Mutating an antibody Fv against EndoU nuclease

Our target is the EndoU nuclease of Pseudarcicella hirudinis, possibly a single domain of it: MEHIVSGHMNGGSRVSSLKSLFPDYMSERQVNSAIRNAYKNVTEKLQTQGDRILLRGTTDSGLNIEMWLNTNTKTIETAYPIY

Our starting antibody Fv is: VH: QVQLQESGPGLVAPSQSLSITCTVSGFSLTSGHVNWVRQPPGKGLEWLGMIIADGETDYNSALKSRLSISKDNSKSQVFLKMNSLHTDDTARYYCARLDRNIMDYWGQGTTVTVSS VL: DIVLTQSPASLSASVGETVTITCRASGNMFILLAWYQQKQGKSPQLLVYYADNLADGVPSRFSGSGSGTQYSLKINSLQPDDFGSYYCQHMVYPRTFGGGTKLEIK

This is the structural model for those sequences.
Amino acid sequence: MEHIVSGHMNGGSRVSSLKSLFPDYMSERQVNSAIRNAYKNVTEKLQTQGDRILLRGTTDSGLNIEMWLNTNTKTIETAYPIY
Amino acid sequence: QVQLQESGPGLVAPSQSLSITCTVSGFSLTSGHVNWVRQPPGKGLEWLGMIIADGETDYNSALKSRLSISKDNSKSQVFLKMNSLHTDDTARYYCARLDRNIMDYWGQGTTVTVSS
Amino acid sequence: DIVLTQSPASLSASVGETVTITCRASGNMFILLAWYQQKQGKSPQLLVYYADNLADGVPSRFSGSGSGTQYSLKINSLQPDDFGSYYCQHMVYPRTFGGGTKLEIK
């Protein structure tokens, strides 16, 4: 699980792509940190689609984040805040 | 019962600014979120932006330089301001509540015509 | 930014027919797609969210489907009250709408 968050979420182009789904004031580093924090605090498995699982977690600051985990590649393919 | 109602100027001249107010009831702006959407006559829906409970905003990237969204929690009002108007900004303007990333309640909209 | 292309732009159908409207995305939507109905002169109303979940009060003759870049809205046994415009929408930023599909009853 550690490599799922650190290895693939810290890729340059992937992190840049995910940043656009988050508020403009968050840096790429803050986005990565929020996703990692929410993943450690996952409270629900919402849906399954093939090898992908939709998860919801909440950061320590209270930001709700949904994440699509690919269980085959063991990577988070997308993540976004939920309001 | 959640309700939203838009109030705007009706007619505005080009190059001027547009201000529209969304008055909400049935939920609090301290915990709720609001989108702005417009629809030019005979055309489709265009998302303009939103303001979330903590006051942060996101905008349509094509319009971001001309848009400002703000609110007054105590008056239950959300404000849309658009600068440097052109006739293409003629549209019906809606506010809608965002809940779990869906727009579940919409106002009836207010028509703004940009014309000299 | 994700671009949503709806087809057809318009269609006519008779009461009792089944129709399907499609929404194609320029990138993977991860089922983050909603469908809205707009009856003439009215505000839009949510029909479907997360691609296939019906909103409360929506008749079961409506159904959504799809994944990846391809999504559909199906209306079984078309009723007179179903005419109007239908829009798909990306549920997260940039929250874009498709161009719309106008459904006319013959």
């Amino acid at each position: 699980m550690e490599h799922i968050v650190s290895g693939h979420m810290n890729g340059g182009s992937r992190v840049s792509s995910l940043k656009s789904l988050f508020p403009d004031y968050m840096s790429e580093r803050q986005v990565n940190s929020a996703i990692r924090n929410a993943y450690k605090n996952v409270t629900e498995k919402l849906q399954t689609q093939g090898d992908r699982i939709l998860l919801r977690g909440t950061t320590d600051s209270g930001l709700n984040i949904e994440m699509w985990l690919n269980t085959n590649t063991k990577t988070i393919e997308t993540a976004y805040p939920i309001y | 019962q959640v309700q939203l109602q838009e109030s705007g100027p009706g007619l505005v001249a080009p190059s001027q600014s547009l201000s529209i107010t969304c008055t909400v009831s049935g939920f609090s702006l301290t915990s709720g979120h609001v989108n702005w959407v417009r629809q030019p006559p005979g055309k489709g829906l265009e998302w303009l932006g939103m303001i979330i409970a903590d006051g942060e905003t996101d905008y349509n990237s094509a319009l971001k330089s001309r848009l400002s969204i703000s609110k007054d929690n105590s008056k239950s009002q959300v404000f849309l301001k658009m600068n440097s108007l052109h006739t293409d900004d003629t549209a019906r303007y809606y506010c809608a509540r965002l809940d779990r990333n869906i727009m579940d309640y919409w106002g009836q909209g207010t028509t703004v015509t940009v014309s000299s | 930014d994700i671009v949503l292309t709806q087809s057809p732009a318009s269609l006519s159908a008779s009461v009792g027919e089944t129709v399907t409207i499609t929404c194609r995305a320029s990138g993977n939507m991860f089922i983050l797609l909603a469908w809205y109905q707009q009856k003439q002169g009215k505000s839009p109303q949510l029909l479907v969210y997360y691609a296939d979940n019906l909103a409360d009060g929506v008749p079961s003759r409506f159904s959504g489907s799809g994944s990846g870049t391809q999504y559909s809205l199906k209306i079984n046994s078309l009723q007179p009250d179903d005419f109007g415009s239908y829009y798909c929408q990306h549920m997260v930023y940039p929250r874009t709408f498709g161009g719309g599909t106008k459904l006319e009853i013959k």

Each chain is numbered sequentially, not by an antibody convention. All the structures and binding outcomes here are computed, and none is measured.

Let's begin with the site. Heavy-chain His33, Met50, Ile52 and Leu98 gather around the target's Tyr83, while Arg100 and Asn101 of CDR-H3 hydrogen bond to its backbone. Heavy-chain Glu56 rests on target Tyr25, and Lys64, in the heavy-chain framework, forms a salt bridge with target Asp24. The light chain covers the target's strands, around Trp68, Glu77 and Tyr80. This design is our running best as we set out.

The first mutant changes light-chain isoleucine 31 to asparagine and leucine 32 to proline. Computed binding stays about level. In CDR-L1, position 31 still lies against target Trp68 and position 32 against target Tyr80, which suggests that neither contact requires the original hydrophobic side chain. We keep the starting design.

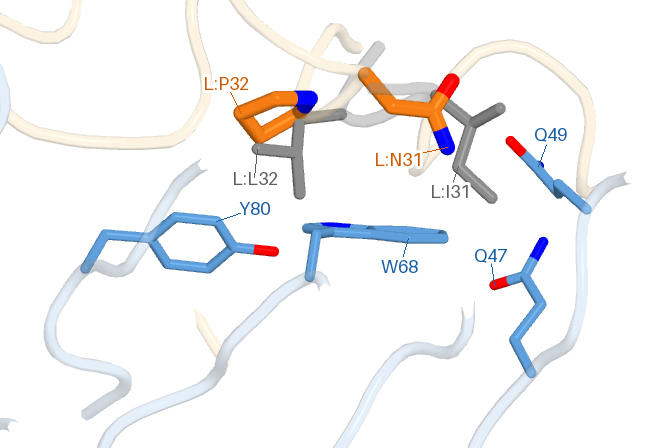
Light-chain isoleucine 31 to asparagine and leucine 32 to proline, with old side chains gray, new ones orange, and target residues, including Trp68 and Tyr80, blue. The close-ups each come from a single predicted structure, whose polar contacts are dashed; the text goes by what most predictions agree on, which may be fewer bonds.

Now take heavy-chain histidine 33 to tyrosine. Computed binding goes down. The histidine, in CDR-H1, sits against target Tyr83, but the mutant cannot be placed reliably. A larger ring may crowd this spot, though we have no trustworthy contacts to show it. The histidine stays.

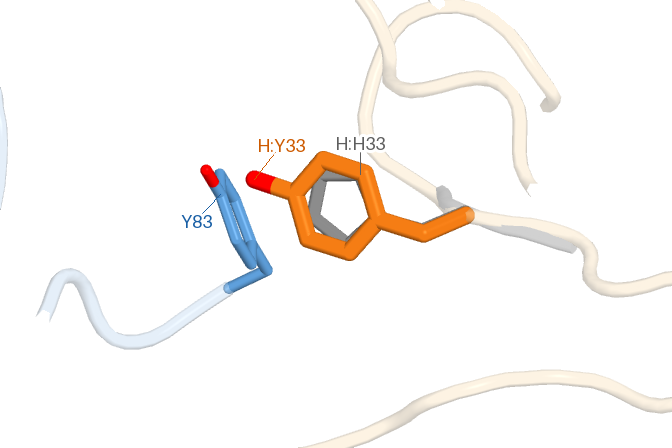
Heavy-chain histidine 33 to tyrosine, beside target Tyr83.

Changing heavy-chain aspartate 99 to lysine leaves computed binding much the same. This CDR-H3 position only grazes target Tyr83 with either side chain, so the reversed charge probably has little to act on. We leave the mutation behind.

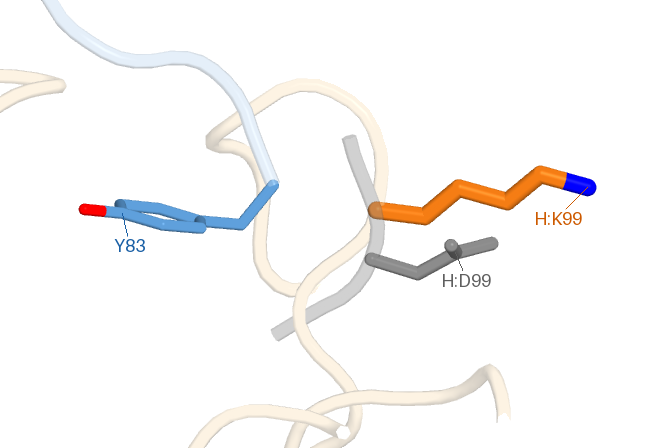
Heavy-chain aspartate 99 to lysine, with target Tyr83.

The next mutant combines heavy-chain leucine 98 to isoleucine, heavy-chain methionine 103 to leucine and light-chain leucine 32 to glutamine. Computed binding goes up. The glutamine keeps the leucine's contact with target Tyr80 and adds a hydrogen bond, which an amide can offer and a hydrocarbon cannot. In CDR-H3, position 98 eases away from target Tyr83, and position 103 has no lasting contact before or after.

Elsewhere, heavy-chain Asp58 gains a hydrogen bond to the backbone of target Asp24, light-chain Tyr93 meets target Leu21, and light-chain Tyr50 loses its hydrogen bond to target Glu66. The glutamine is a tempting explanation, but we cannot separate the three mutations. All of them enter the running best.

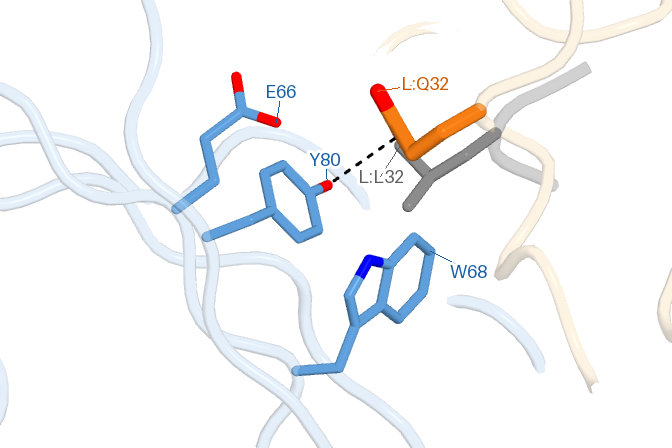
Light-chain leucine 32 to glutamine, with target Glu66, Trp68 and Tyr80.

With light-chain phenylalanine 30 to tyrosine and arginine 95 to tyrosine, computed binding rises. The ring at position 30, in CDR-L1, stays against target Trp68 and Thr78, and its contact with target Glu77 becomes a hydrogen bond, a natural pairing for a hydroxyl and a carboxylate. Position 95, in CDR-L3, only brushes target Tyr83 either way. Heavy-chain Asp58 also settles against target Asp24, and light-chain Val92 against target Leu21. The new hydrogen bond may help, but the credit belongs to the pair, and we carry both forward.

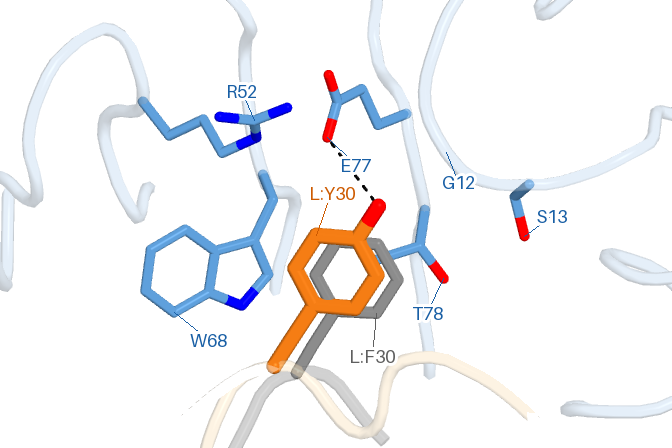
Light-chain phenylalanine 30 to tyrosine, among target Arg52, Trp68, Glu77 and Thr78.

Next come heavy-chain aspartate 58 to leucine, light-chain valine 92 to phenylalanine and light-chain tyrosine 93 to valine. Computed binding drops steeply. In CDR-L3, Tyr93 spreads across target Leu21, Phe22 and Pro23, whereas the small valine hardly reaches the target. Its neighbor Phe92 still meets target Leu21 and Tyr80. In CDR-H2, Leu58 keeps target Pro23 but gives up Asp24, backbone hydrogen bond included. Heavy-chain Arg100 picks up a contact with target Ile82. Uncovering the target's hydrophobic patch is a plausible cause of the drop, though not an isolated one. We keep none of these.

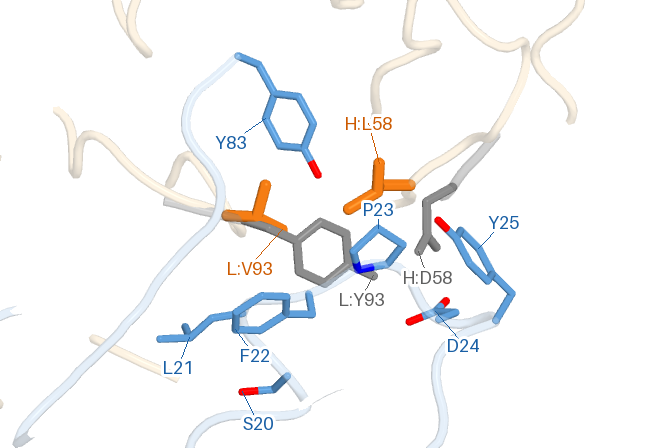
Light-chain tyrosine 93 to valine and heavy-chain aspartate 58 to leucine, with target Ser20 through Tyr25 and Tyr83.

What about heavy-chain arginine 100 to phenylalanine? Computed binding goes down. The backbone hydrogen bond to target Tyr83 survives, and the ring even adds contacts with target Arg56 and Ile82. The contacts do not explain this loss, a reminder that touching more surface guarantees nothing. The arginine remains.

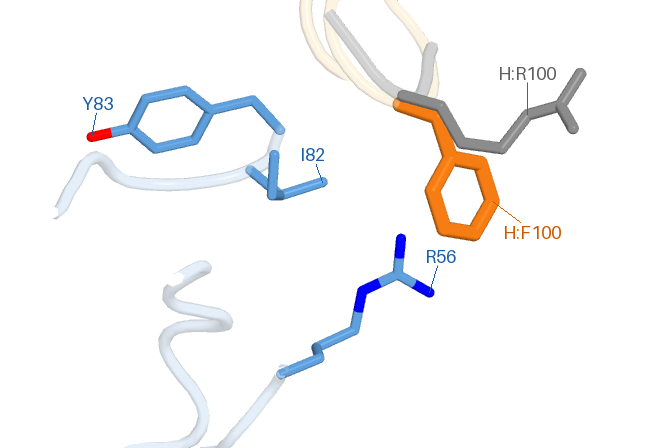
Heavy-chain arginine 100 to phenylalanine, with target Arg56, Ile82 and Tyr83.

Heavy-chain aspartate 58 to glycine, on its own, sends computed binding up. The aspartate lies against target Pro23 and Asp24 and hydrogen bonds to the latter's backbone, but this brings two negative charges together. Glycine scarcely touches either residue. Meanwhile heavy-chain Lys64 closes in on target Asp24, and light-chain Ile31 leaves target Trp68.

We can infer that relieving the repulsion is worth more than the lost hydrogen bond. Leucine removes that charge too, but its bulk or its companion mutations may mask any benefit. The glycine joins the running best.

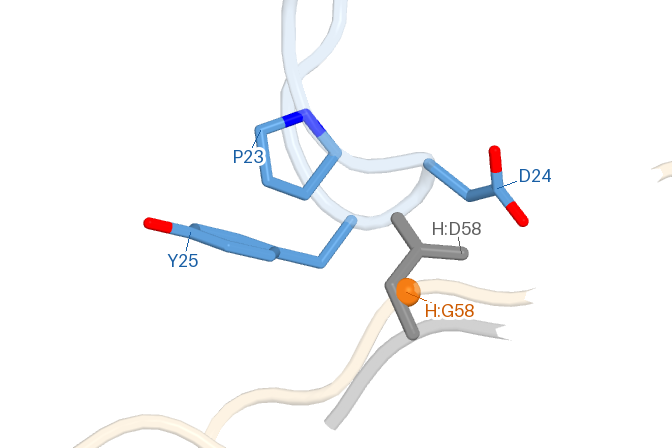
Heavy-chain aspartate 58 to glycine, with target Pro23, Asp24 and Tyr25.

Now we pair heavy-chain isoleucine 98 to leucine with light-chain tyrosine 93 to phenylalanine. Computed binding hardly moves. Either isomer at heavy-chain position 98 rests on target Tyr83, and heavy-chain Met50 gains a contact with target Pro23. The phenylalanine still covers target Leu21, Phe22 and Pro23, but lacks the hydrogen bond that the tyrosine now makes to target Asp24. So the ring seems to matter more than its hydroxyl. The running best stands.

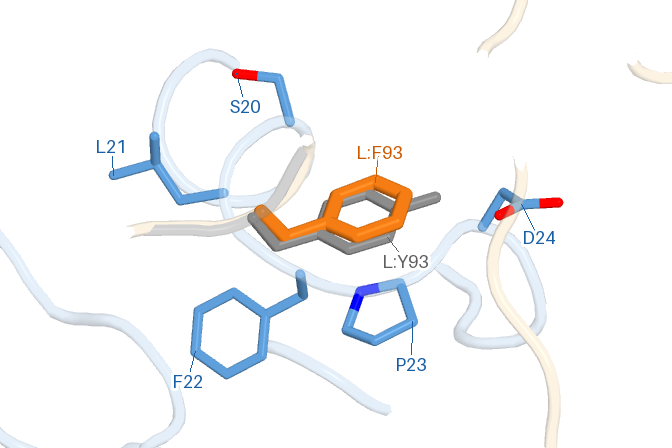
Light-chain tyrosine 93 to phenylalanine, with target Ser20 through Asp24.

For heavy-chain arginine 100 to serine, computed binding is about unchanged. Both residues hydrogen bond to target Tyr83 backbone to backbone, which needs no long side chain. The arginine looks dispensable, although phenylalanine shows that not every replacement is tolerated. The serine is not adopted.

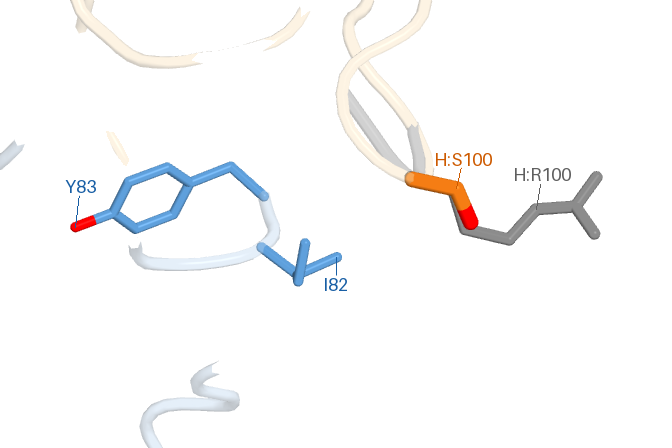
Heavy-chain arginine 100 to serine, with target Ile82 and Tyr83.

Consider three light-chain mutations together: tyrosine 30 to phenylalanine, valine 92 to proline and tyrosine 93 to arginine. Computed binding falls. The phenylalanine loses the hydrogen bond to target Glu77 and the contact with target Trp68. The proline keeps target Tyr80 but loses Leu21. The arginine reaches target Tyr83 and hydrogen bonds to it, while abandoning target Phe22 and Asp24.

Around them, heavy-chain Glu56 and light-chain Ile31 gain contacts, while heavy-chain Lys64 and Ile98 lose some. Poorer coverage of the target's hydrophobic residues may be responsible, but too much shifts to blame one mutation. We set this mutant aside.

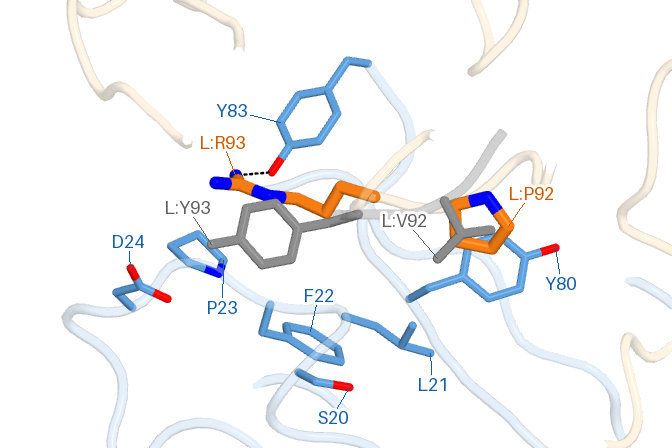
Light-chain tyrosine 93 to arginine and valine 92 to proline, with target Ser20 through Asp24, Tyr80 and Tyr83.

Another mutant carries heavy-chain glutamate 56 to glutamine, heavy-chain aspartate 99 to glutamate and light-chain tyrosine 50 to tryptophan. Computed binding holds roughly steady. Position 56, in CDR-H2, leans on target Tyr25 whether charged or neutral, and position 99 still just skims target Tyr83. In CDR-L2, position 50 exchanges a glancing contact with target Arg56 for equally faint ones with target Gln47 and Glu66. Little changes at the interface, and nothing is carried forward.

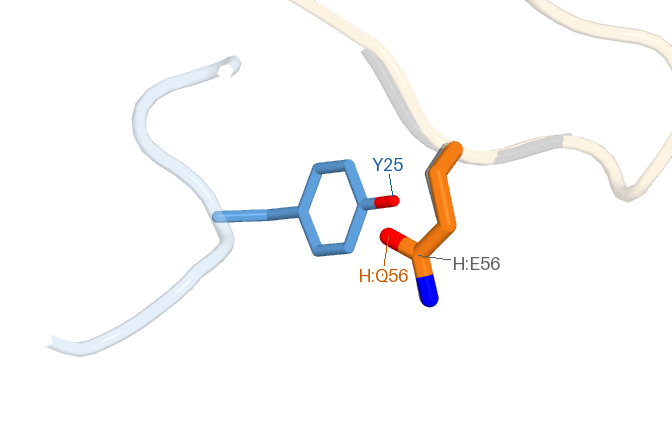
Heavy-chain glutamate 56 to glutamine, beside target Tyr25.

Take heavy-chain histidine 33 to tryptophan, with light-chain tyrosine 30 to tryptophan and tyrosine 93 to leucine. Computed binding goes down a long way. Heavy-chain Trp33 still meets target Tyr83, but heavy-chain Ile98 no longer does. Light-chain Trp30 extends to target Arg52 and loses the hydrogen bond to Glu77, while light-chain Ile31 returns to target Trp68. Light-chain Leu93 covers the hydrophobic patch and reaches target Tyr83, without bonding to target Asp24.

Since tyrosine at heavy-chain position 33 also lowers computed binding, crowding there is a reasonable suspicion, though either light-chain mutation could contribute. The running best is unchanged.

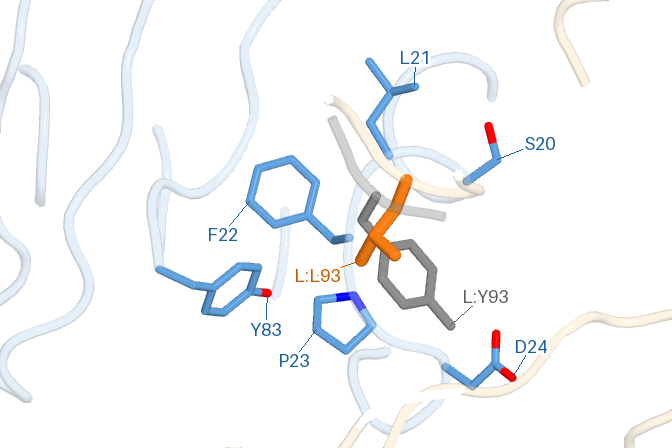
Light-chain tyrosine 93 to leucine, with target Ser20 through Asp24 and Tyr83.

Next we combine heavy-chain arginine 100 to asparagine with light-chain tyrosine 30 to phenylalanine and glutamine 32 to leucine. Computed binding comes out about even. The light-chain residues stay against the strands but lose their hydrogen bonds to target Glu77 and Tyr80, and heavy-chain Lys64 fits less closely against target Asp24. In return, the asparagine hydrogen bonds to target Arg56, light-chain Tyr50 bonds to target Glu66, and light-chain Ile31 meets target Trp68. Either these gains compensate, or the lost bonds matter less than we might suppose. We stay with the running best.

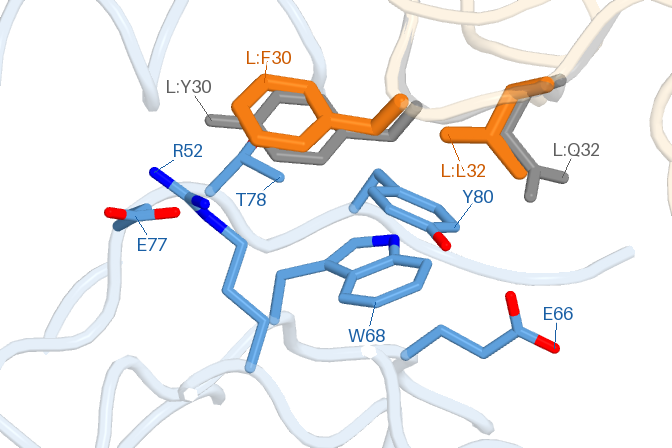
Light-chain tyrosine 30 to phenylalanine and glutamine 32 to leucine, with target Glu66, Trp68, Glu77 and Tyr80.

Light-chain tyrosine 95 to phenylalanine makes little difference to computed binding. The tyrosine only brushes target Pro81 and Tyr83. The phenylalanine settles onto that Tyr83 as heavy-chain Ile98 loses it, so one contact may simply replace another. We retain the tyrosine.

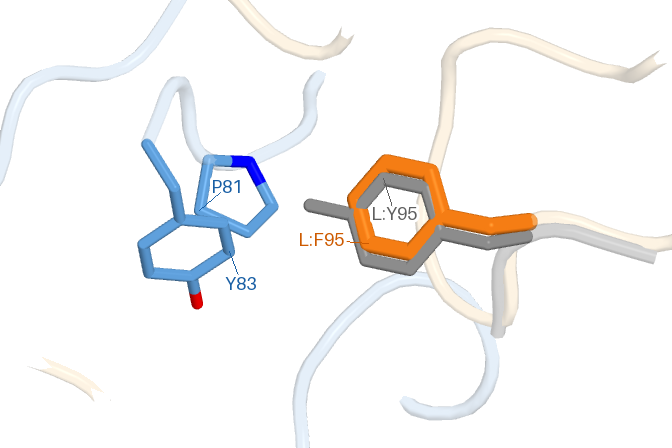
Light-chain tyrosine 95 to phenylalanine, with target Pro81 and Tyr83.

That brings us to the best design overall: VH: QVQLQESGPGLVAPSQSLSITCTVSGFSLTSGHVNWVRQPPGKGLEWLGMIIADGETGYNSALKSRLSISKDNSKSQVFLKMNSLHTDDTARYYCARIDRNILDYWGQGTTVTVSS VL: DIVLTQSPASLSASVGETVTITCRASGNMYIQLAWYQQKQGKSPQLLVYYADNLADGVPSRFSGSGSGTQYSLKINSLQPDDFGSYYCQHMVYPYTFGGGTKLEIK

It differs from the start by heavy-chain Gly58, Ile98 and Leu103, and light-chain Tyr30, Gln32 and Tyr95. Its computed binding is far above the starting design's, and its interface is predicted with confidence.

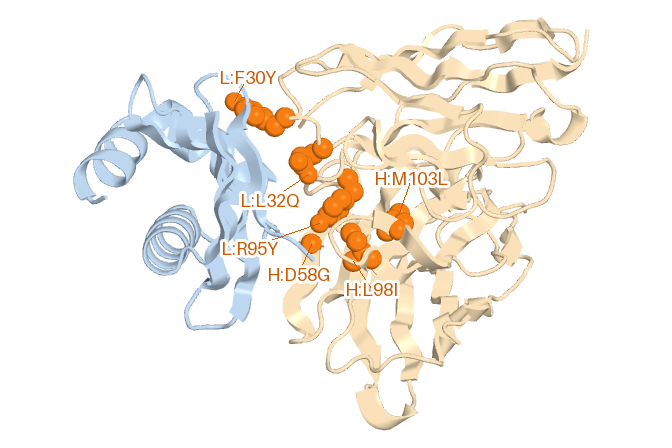
The whole final complex, with the target pale blue, the binder pale orange, and side chains that differ from the start as orange spheres.

So what does this target want? Around its Tyr83, the predictions favor heavy-chain His33 alongside hydrophobic side chains at 50, 52 and 98, with heavy-chain positions 100 and 101 holding the target's backbone. Near its Asp24, they favor heavy-chain Lys64 and a glycine at heavy-chain 58. Over its Leu21, Phe22 and Pro23, they point to tyrosine or phenylalanine at light-chain 93, with light-chain Val92 reaching from target Leu21 to Tyr80. On its strands, they lean toward light-chain Tyr30 and Gln32, which combine close contact with hydrogen bonding. These light-chain preferences rest on combined mutations, and the hydrogen bonds appear replaceable.

The predictions argue against an acid at heavy-chain 58, a larger ring at heavy-chain 33, phenylalanine at heavy-chain 100 and, less certainly, giving up the aromatic ring at light-chain 93.